# Designing a nanobody against a tetratricopeptide repeat protein

The target is a tetratricopeptide repeat-containing protein from Micromonospora haikouensis.

Target sequence: MYLNRTLRLVPTTKVRDRATYVIRRASAQAQLGEADHAASLLAEAIPLIREAPSERNLRRVVRARQRLPFTKIDPRARALDAQLATLGA

Starting nanobody, numbered sequentially: EVQLVESGGGLVQPGGSLRLSCAASGGTSDTSNVGWFRQAPGKEREFVAAILWELQATAYADSVKGRFTISADNSKNTAYLQMNSLKPEDTAVYYCAKRRLFRPADWGQGTLVTVSS

No experimental measurements were used, so all structures and binding effects are computed predictions.

## 1. E54G

Q: The binder's Glu54, in CDR2, packs against target Val62 and makes a backbone hydrogen bond to target Gln66. Does E54G compromise predicted binding?

A: No, it strengthens it, and this variant becomes the incumbent, the best design so far. Glycine keeps the hydrogen bond, and binder Thr31 gains target Arg59. Removing the side chain may let the loop settle closer.

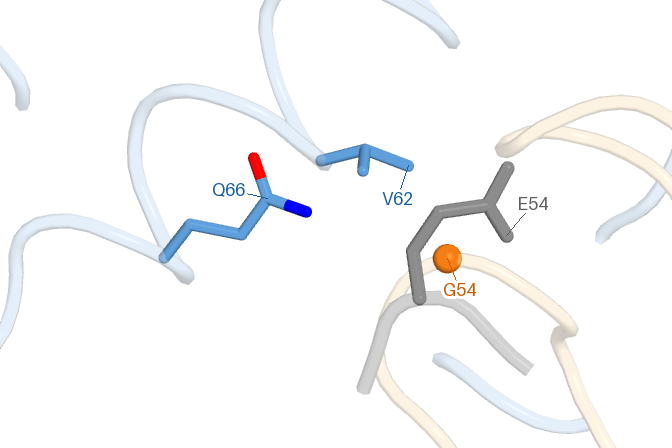
E54G near Val62 and Gln66, with the old side chain gray, the new one orange and target residues blue. Each close-up shows one of several predicted models, with close polar atoms joined by dashes; only those that persist from model to model count as bonds in the text.

## 2. Q56R

Q: The binder's Gln56, in CDR2, has no lasting target contact. Could Q56R boost affinity?

A: No, it is predicted to reduce it. Arginine only grazes target Lys72, where like charges may be unwelcome. The incumbent stays.

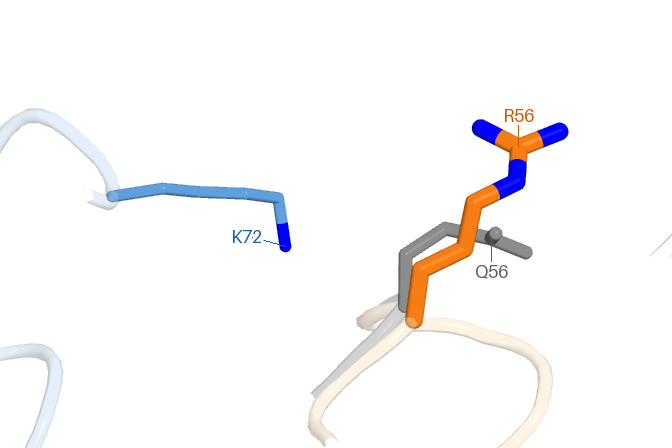
Q56R near target Lys72.

## 3. D30E and R103G

Q: In the binder, CDR1's Asp30 brushes target Val62 and Gln66, while CDR3's Arg103 makes no steady contact. Is D30E with R103G an upgrade?

A: Yes, a predicted upgrade, and both changes are kept. Glu30 forms a salt bridge with target Arg63, probably thanks to its longer reach, while Gly103 skims target Ala89. Either change could be responsible.

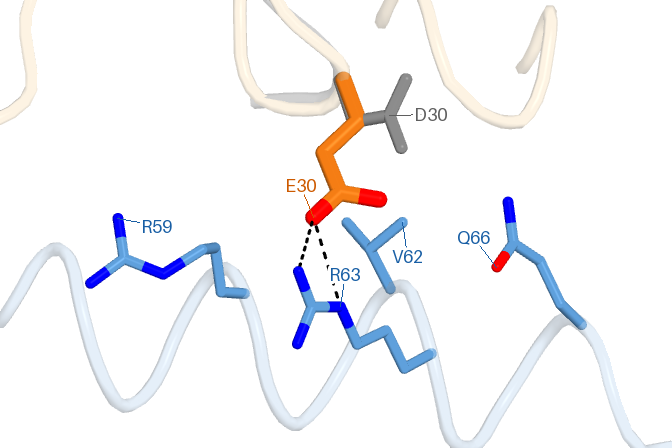
D30E near target Arg59, Val62, Arg63 and Gln66.

## 4. N33T and L101A

Q: The binder's Asn33, in CDR1, hydrogen-bonds to the target backbone at Ala85 and Leu87. Its Leu101, in CDR3, lies against target Pro53, Glu55, Leu58 and Leu87. True or false: N33T with L101A weakens binding.

A: False, predicted binding strengthens, giving a new incumbent. Thr33 packs against target Gly88 and Ala89, Ala101 retains only target Glu55, and binder Arg100 gains a salt bridge to that glutamate despite nearing target Arg59. The pair may let CDR3 reseat itself.

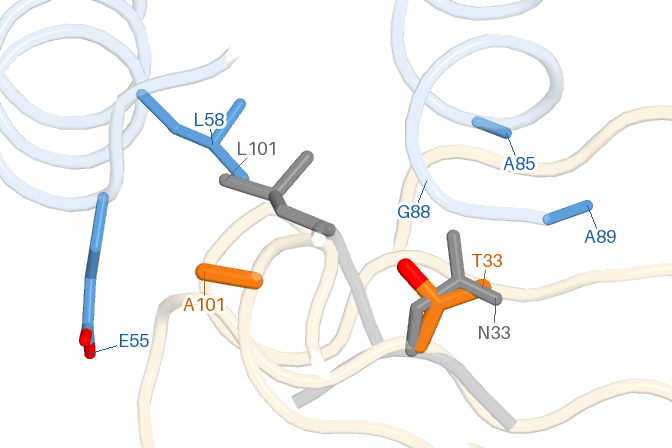
L101A and N33T near target Glu55, Leu58, Ala85, Gly88 and Ala89, with the old binder laid onto the new pose.

## 5. T31I

Q: The binder's Thr31, in CDR1, hydrogen-bonds to target Glu55 and packs against it, Leu58 and Arg59. Does T31I compromise binding?

A: Yes, severely in the prediction, so it is dropped. Isoleucine, lacking a hydroxyl, loses the hydrogen bond and rests on target Arg59 and Val62. Binder Glu30 loses its salt bridge and approaches the like-charged target Glu55, suggesting a displaced loop.

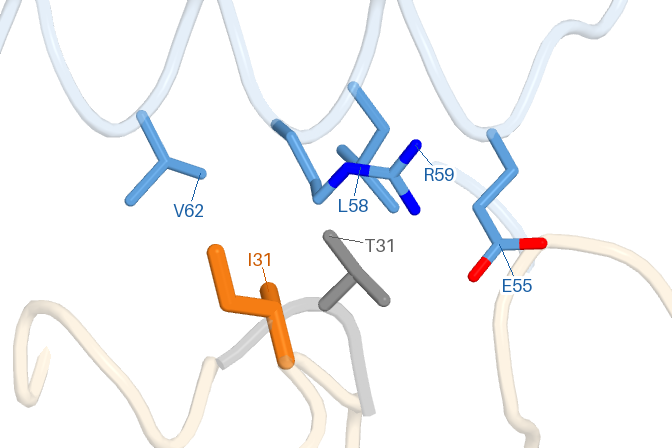
T31I near target Glu55, Leu58, Arg59 and Val62.

## 6. A105F

Q: The binder's Ala105, in CDR3, has no regular contact with the target. Could A105F boost affinity?

A: Yes, a boost is predicted, and the variant becomes the incumbent. Phe105 only brushes target Gly88 and Ala89, but the binder's framework Phe47 now packs against Ala89, so the benefit may be indirect.

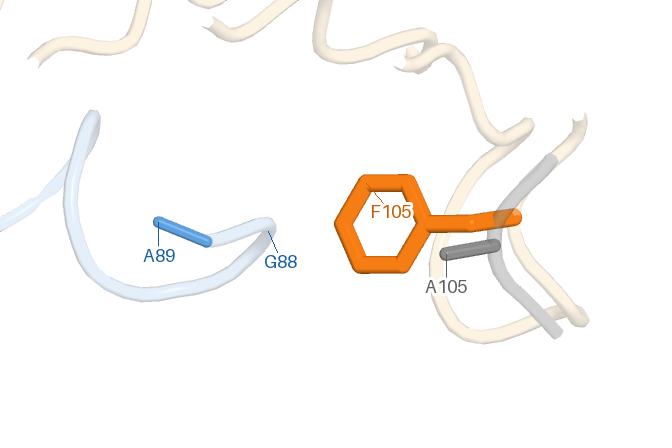
A105F near target Gly88 and Ala89.

## 7. R100S and G103S

Q: In the binder's CDR3, Arg100 forms a salt bridge with target Glu55 close to target Arg59, and Gly103 has no steady partner. Is R100S with G103S an upgrade?

A: More of a predicted sidegrade, so the incumbent stays. Ser100 only grazes Glu55, Ser103 finds no partner, and binder Thr31 loses its hydrogen bond. Relief from Arg59's repulsion may offset the losses.

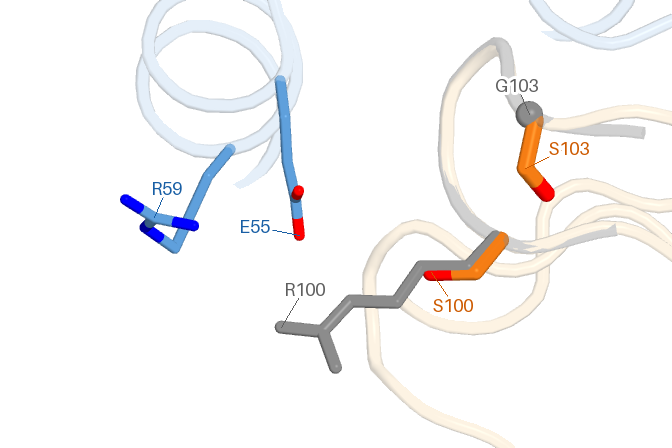
R100S and G103S, with target Glu55 and Arg59.

## 8. L55V

Q: The binder's Leu55, in CDR2, rests on target Val62 and Arg65 and makes a backbone hydrogen bond to target Lys72. True or false: L55V weakens binding.

A: False; predicted binding barely shifts, and the incumbent stays. Valine loses the hydrogen bond but keeps the packing, which a smaller hydrophobic side chain can apparently supply.

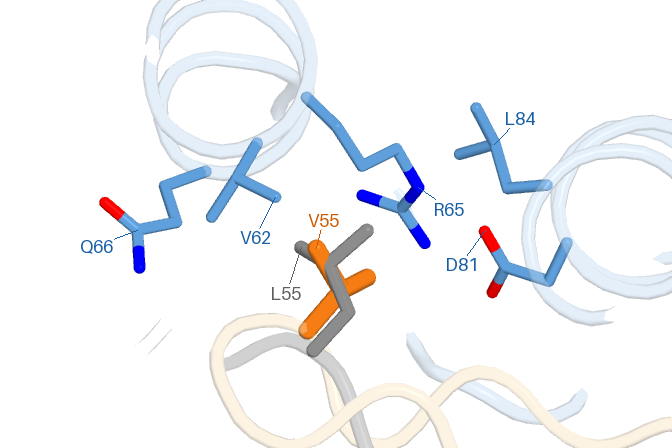
L55V near target Val62, Arg65, Gln66, Asp81 and Leu84.

## 9. G54K and R99L

Q: The binder's Gly54 has its backbone bond to target Gln66, and Arg99, in CDR3, lies against target Gly88 and hydrogen-bonds to its backbone. Does G54K with R99L compromise binding?

A: Yes, predicted binding falls sharply, and both are rejected. The variant cannot be placed reliably, so its contacts are unknown. Lysine may crowd CDR2, and leucine cannot donate arginine's hydrogen bond, but neither is tested alone.

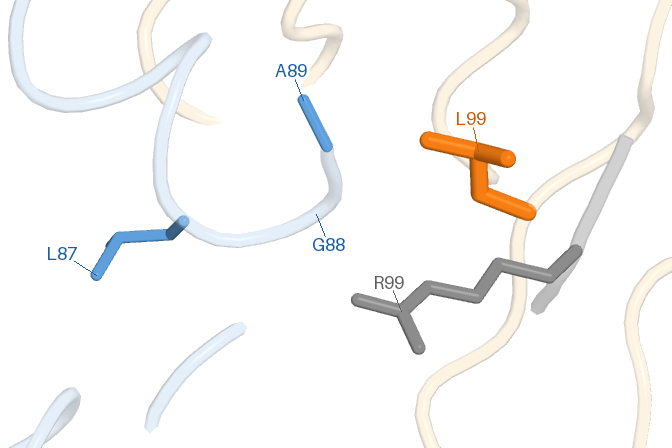
R99L near target Leu87, Gly88 and Ala89, with the variant laid onto the earlier design's pose.

## 10. L55R and A57L

Q: In the binder's CDR2, Leu55 contacts target Val62, Arg65 and Lys72, and Ala57 sits against target Asp81. Could L55R with A57L boost affinity?

A: No, a large drop is predicted, and the incumbent stays. Arg55 brings positive charge close to target Arg65 and Lys72. Leu57 reaches target Leu84, which binder Leu52 loses. Repulsion, crowding or both could explain it.

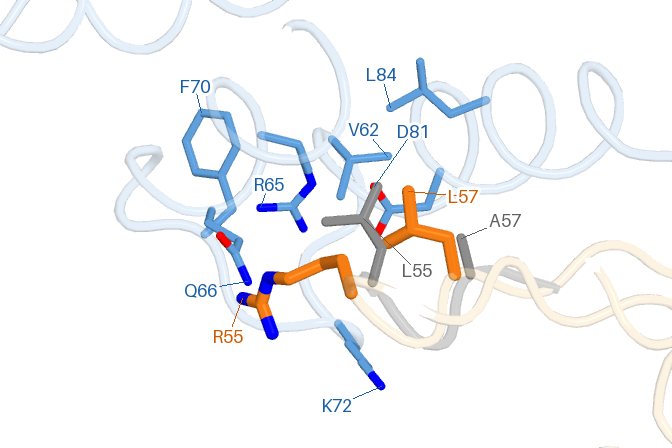
L55R and A57L near target Val62, Arg65, Lys72, Asp81 and Leu84.

## 11. R99D and F102Y

Q: In the binder's CDR3, Arg99 holds target Gly88, while Phe102 nestles among target Ile49, Pro53, Ser54, Leu58 and Leu87. Is R99D with F102Y an upgrade?

A: No, a steep predicted downgrade, and it is discarded. No trustworthy binding pose emerges. Aspartate cannot replace arginine as a hydrogen-bond donor, and tyrosine's hydroxyl may suit the largely nonpolar patch poorly; either could be the cause.

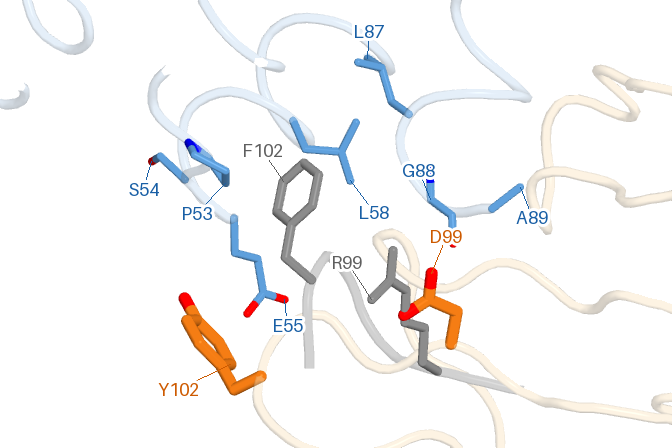
F102Y and R99D near target Pro53, Ser54, Leu58, Leu87 and Gly88, with the variant laid onto the earlier design's pose.

## 12. A101V

Q: The binder's Ala101 packs against target Glu55. True or false: A101V weakens binding.

A: True, predicted binding becomes much weaker, so alanine stays. Valine adds contact with target Leu58, but binder Thr31 loses its hydrogen bond, Arg100 its packing on target Glu55, and Phe102 its contact with target Ser54. The branched side chain probably pushes its neighbors out of place.

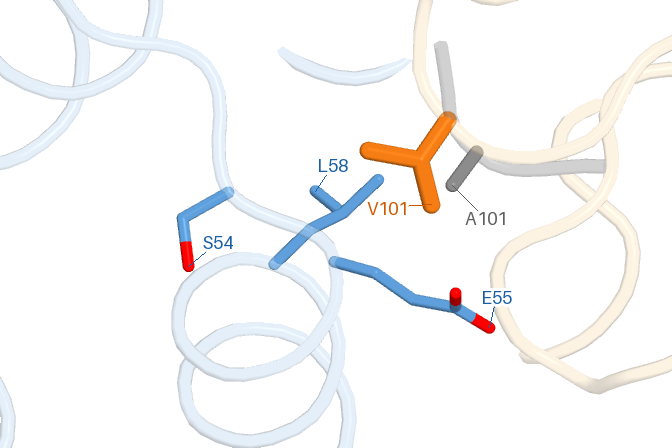
A101V near target Ser54, Glu55 and Leu58.

## 13. Q56D and A59Q

Q: In the binder's CDR2, Gln56 now grazes target Lys72, and Ala59 rests on target Ala85. Does Q56D with A59Q compromise binding?

A: Yes, predicted binding suffers, and neither is kept. Asp56 still only grazes Lys72, forming no salt bridge, while Gln59 shifts to target Thr86. These contacts do not clearly explain the decline.

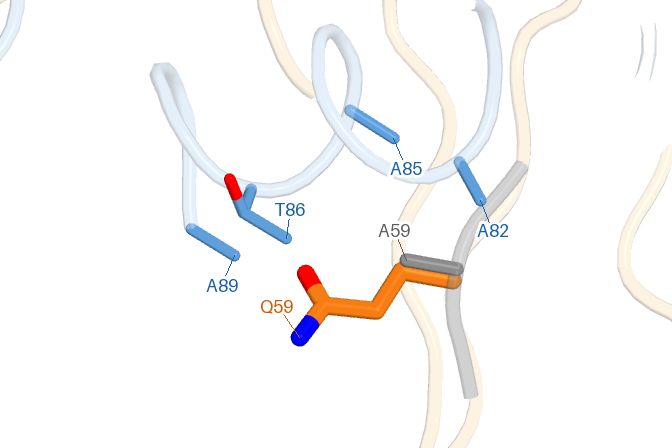
A59Q near target Ala82, Ala85, Thr86 and Ala89.

## 14. T31N

Q: The binder's Thr31 hydrogen-bonds to target Glu55 and lies against Leu58 and Arg59. Could T31N boost affinity?

A: No, it is expected to reduce it, so threonine stays. Asparagine keeps only the Leu58 contact, and binder Arg100 stops packing on target Glu55. Polarity alone seems insufficient; threonine's shape probably matters too.

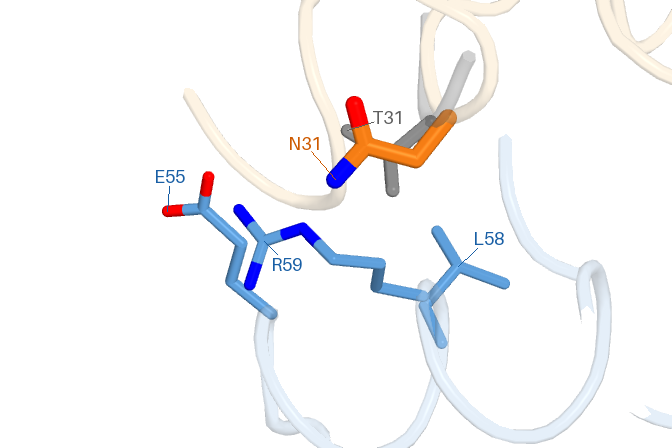
T31N near target Glu55, Leu58 and Arg59.

## 15. T58I and A101G

Q: The binder's Thr58, in CDR2, skims target Asp81, Ala82 and Ala85, while Ala101 sits against target Glu55. Is T58I with A101G an upgrade?

A: No, a predicted sidegrade that leaves the incumbent in place. Ile58 skims the same residues, and Gly101 lightly touches target Glu55, Leu58 and Gly88. Position 101 may need to leave room more than it needs to make contact.

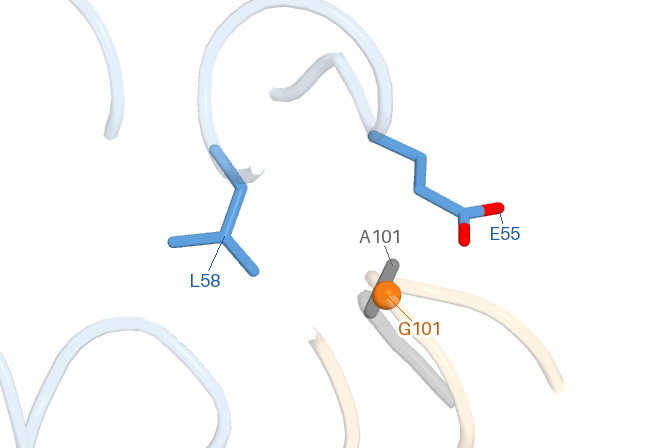
A101G near target Glu55 and Leu58.

## 16. R100S and F102T

Q: The binder's Arg100 pairs with target Glu55, and Phe102 covers target Ile49, Pro53, Ser54, Leu58 and Leu87. True or false: R100S with F102T weakens binding.

A: True, it is far weaker in the prediction and is set aside. Ser100 has no lasting contact, and Thr102 keeps only Pro53 and Ser54. Since R100S was tolerated in variant 7, the missing ring is the likelier cause.

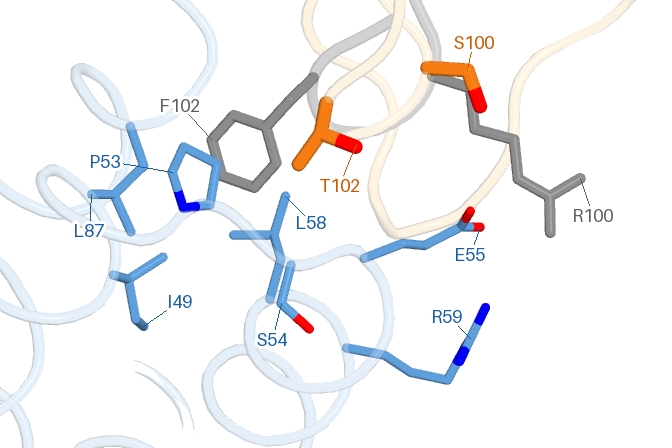
F102T and R100S near target Ile49, Pro53, Ser54, Glu55, Leu58, Arg59 and Leu87.

## 17. T31I and G54Q

Q: The binder's Thr31 hydrogen-bonds to target Glu55, and Gly54 has its backbone bond to target Gln66. Does T31I with G54Q compromise binding?

A: Yes, predicted binding drops heavily, and the incumbent stays. Gln54 keeps the backbone bond, but Ile31 loses threonine's hydrogen bond and binder Glu30 again loses its salt bridge. T31I alone did similar damage, so glutamine's effect is unclear.

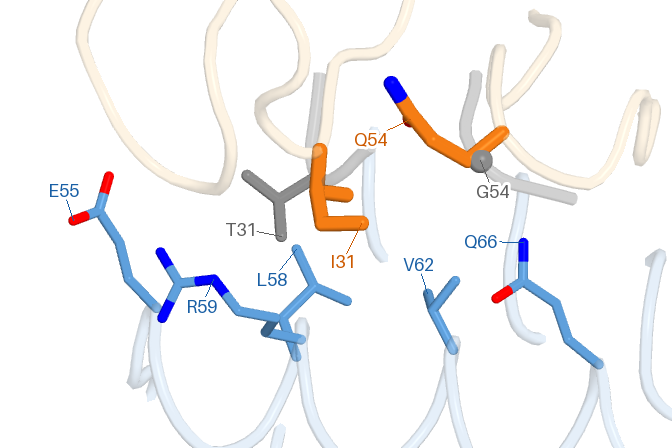
T31I and G54Q near target Glu55, Leu58, Arg59, Val62 and Gln66.

## 18. L55V and A57Y

Q: The binder's Leu55 contacts target Val62, Arg65 and Lys72, and Ala57 touches target Asp81. Could L55V with A57Y boost affinity?

A: No, the predicted loss is large, and both are dropped. Tyr57 spreads over target Arg65, Asp81 and Leu84, Val55 rests on target Val62 and Gln66, and binder Gly54 loses its backbone bond. L55V alone was neutral, so tyrosine's bulk probably dislodges the loop.

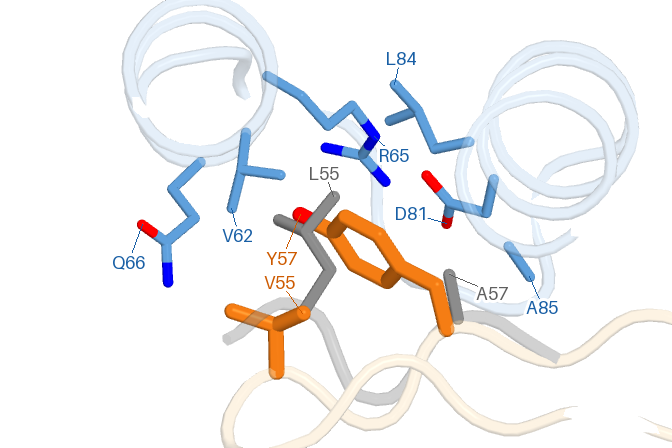
A57Y and L55V near target Val62, Arg65, Gln66, Asp81, Leu84 and Ala85.

## 19. F102T

Q: The binder's Phe102 spans target Ile49, Pro53, Ser54, Leu58 and Leu87. Is F102T alone an upgrade?

A: No, a major predicted downgrade, so phenylalanine stays. Threonine reaches only Pro53, and binder Thr31 loses its hydrogen bond. Threonine seems too small for this hydrophobic patch, which could also account for variant 16.

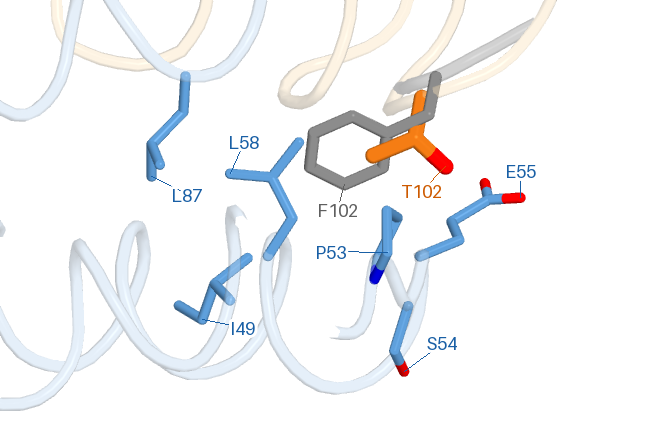
F102T near target Ile49, Pro53, Ser54, Glu55, Leu58 and Leu87.

## What the predictions favor

The best design is variant 6, which carries D30E, N33T, E54G, L101A, R103G and A105F. It is predicted to bind far better than the starting nanobody, with a confidently modelled interface.

Final sequence: EVQLVESGGGLVQPGGSLRLSCAASGGTSETSTVGWFRQAPGKEREFVAAILWGLQATAYADSVKGRFTISADNSKNTAYLQMNSLKPEDTAVYYCAKRRAFGPFDWGQGTLVTVSS

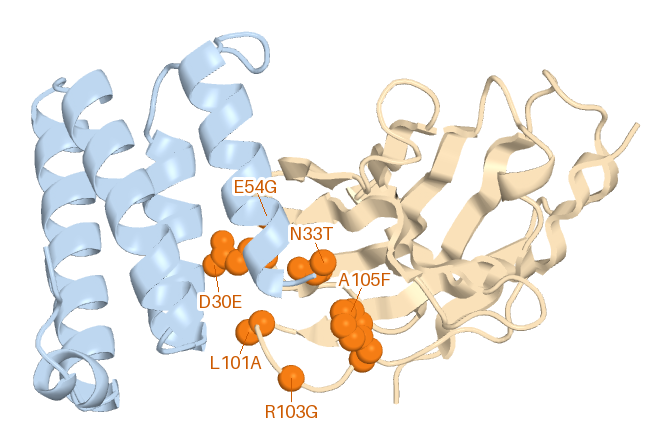
The final complex, with the target pale blue, the binder pale orange and side chains that differ from the start as orange spheres.

In the binder's CDR3, the predictions favor phenylalanine at 102, covering the target's hydrophobic Ile49, Pro53, Leu58 and Leu87, with alanine or glycine beside it at 101. Arg99, bonded to the backbone of target Gly88, is worth keeping, though it was only replaced in paired changes. Arg100 appears more dispensable, and phenylalanine at 105 helps from the edge.

In CDR1, they favor threonine at 31, facing target Glu55, Leu58 and Arg59. Glutamate at 30, opposite target Arg63, and threonine at 33, against target Gly88, each arrived in a successful pair. In CDR2, they favor glycine at 54 beside target Gln66, leucine or valine at 55 against target Val62 and Arg65, and alanine at 57 against target Asp81.

The changes to avoid are added bulk at binder positions 57 and 101, replacement of Thr31, loss of the Phe102 ring, and probably positive charge near target Arg65 and Lys72.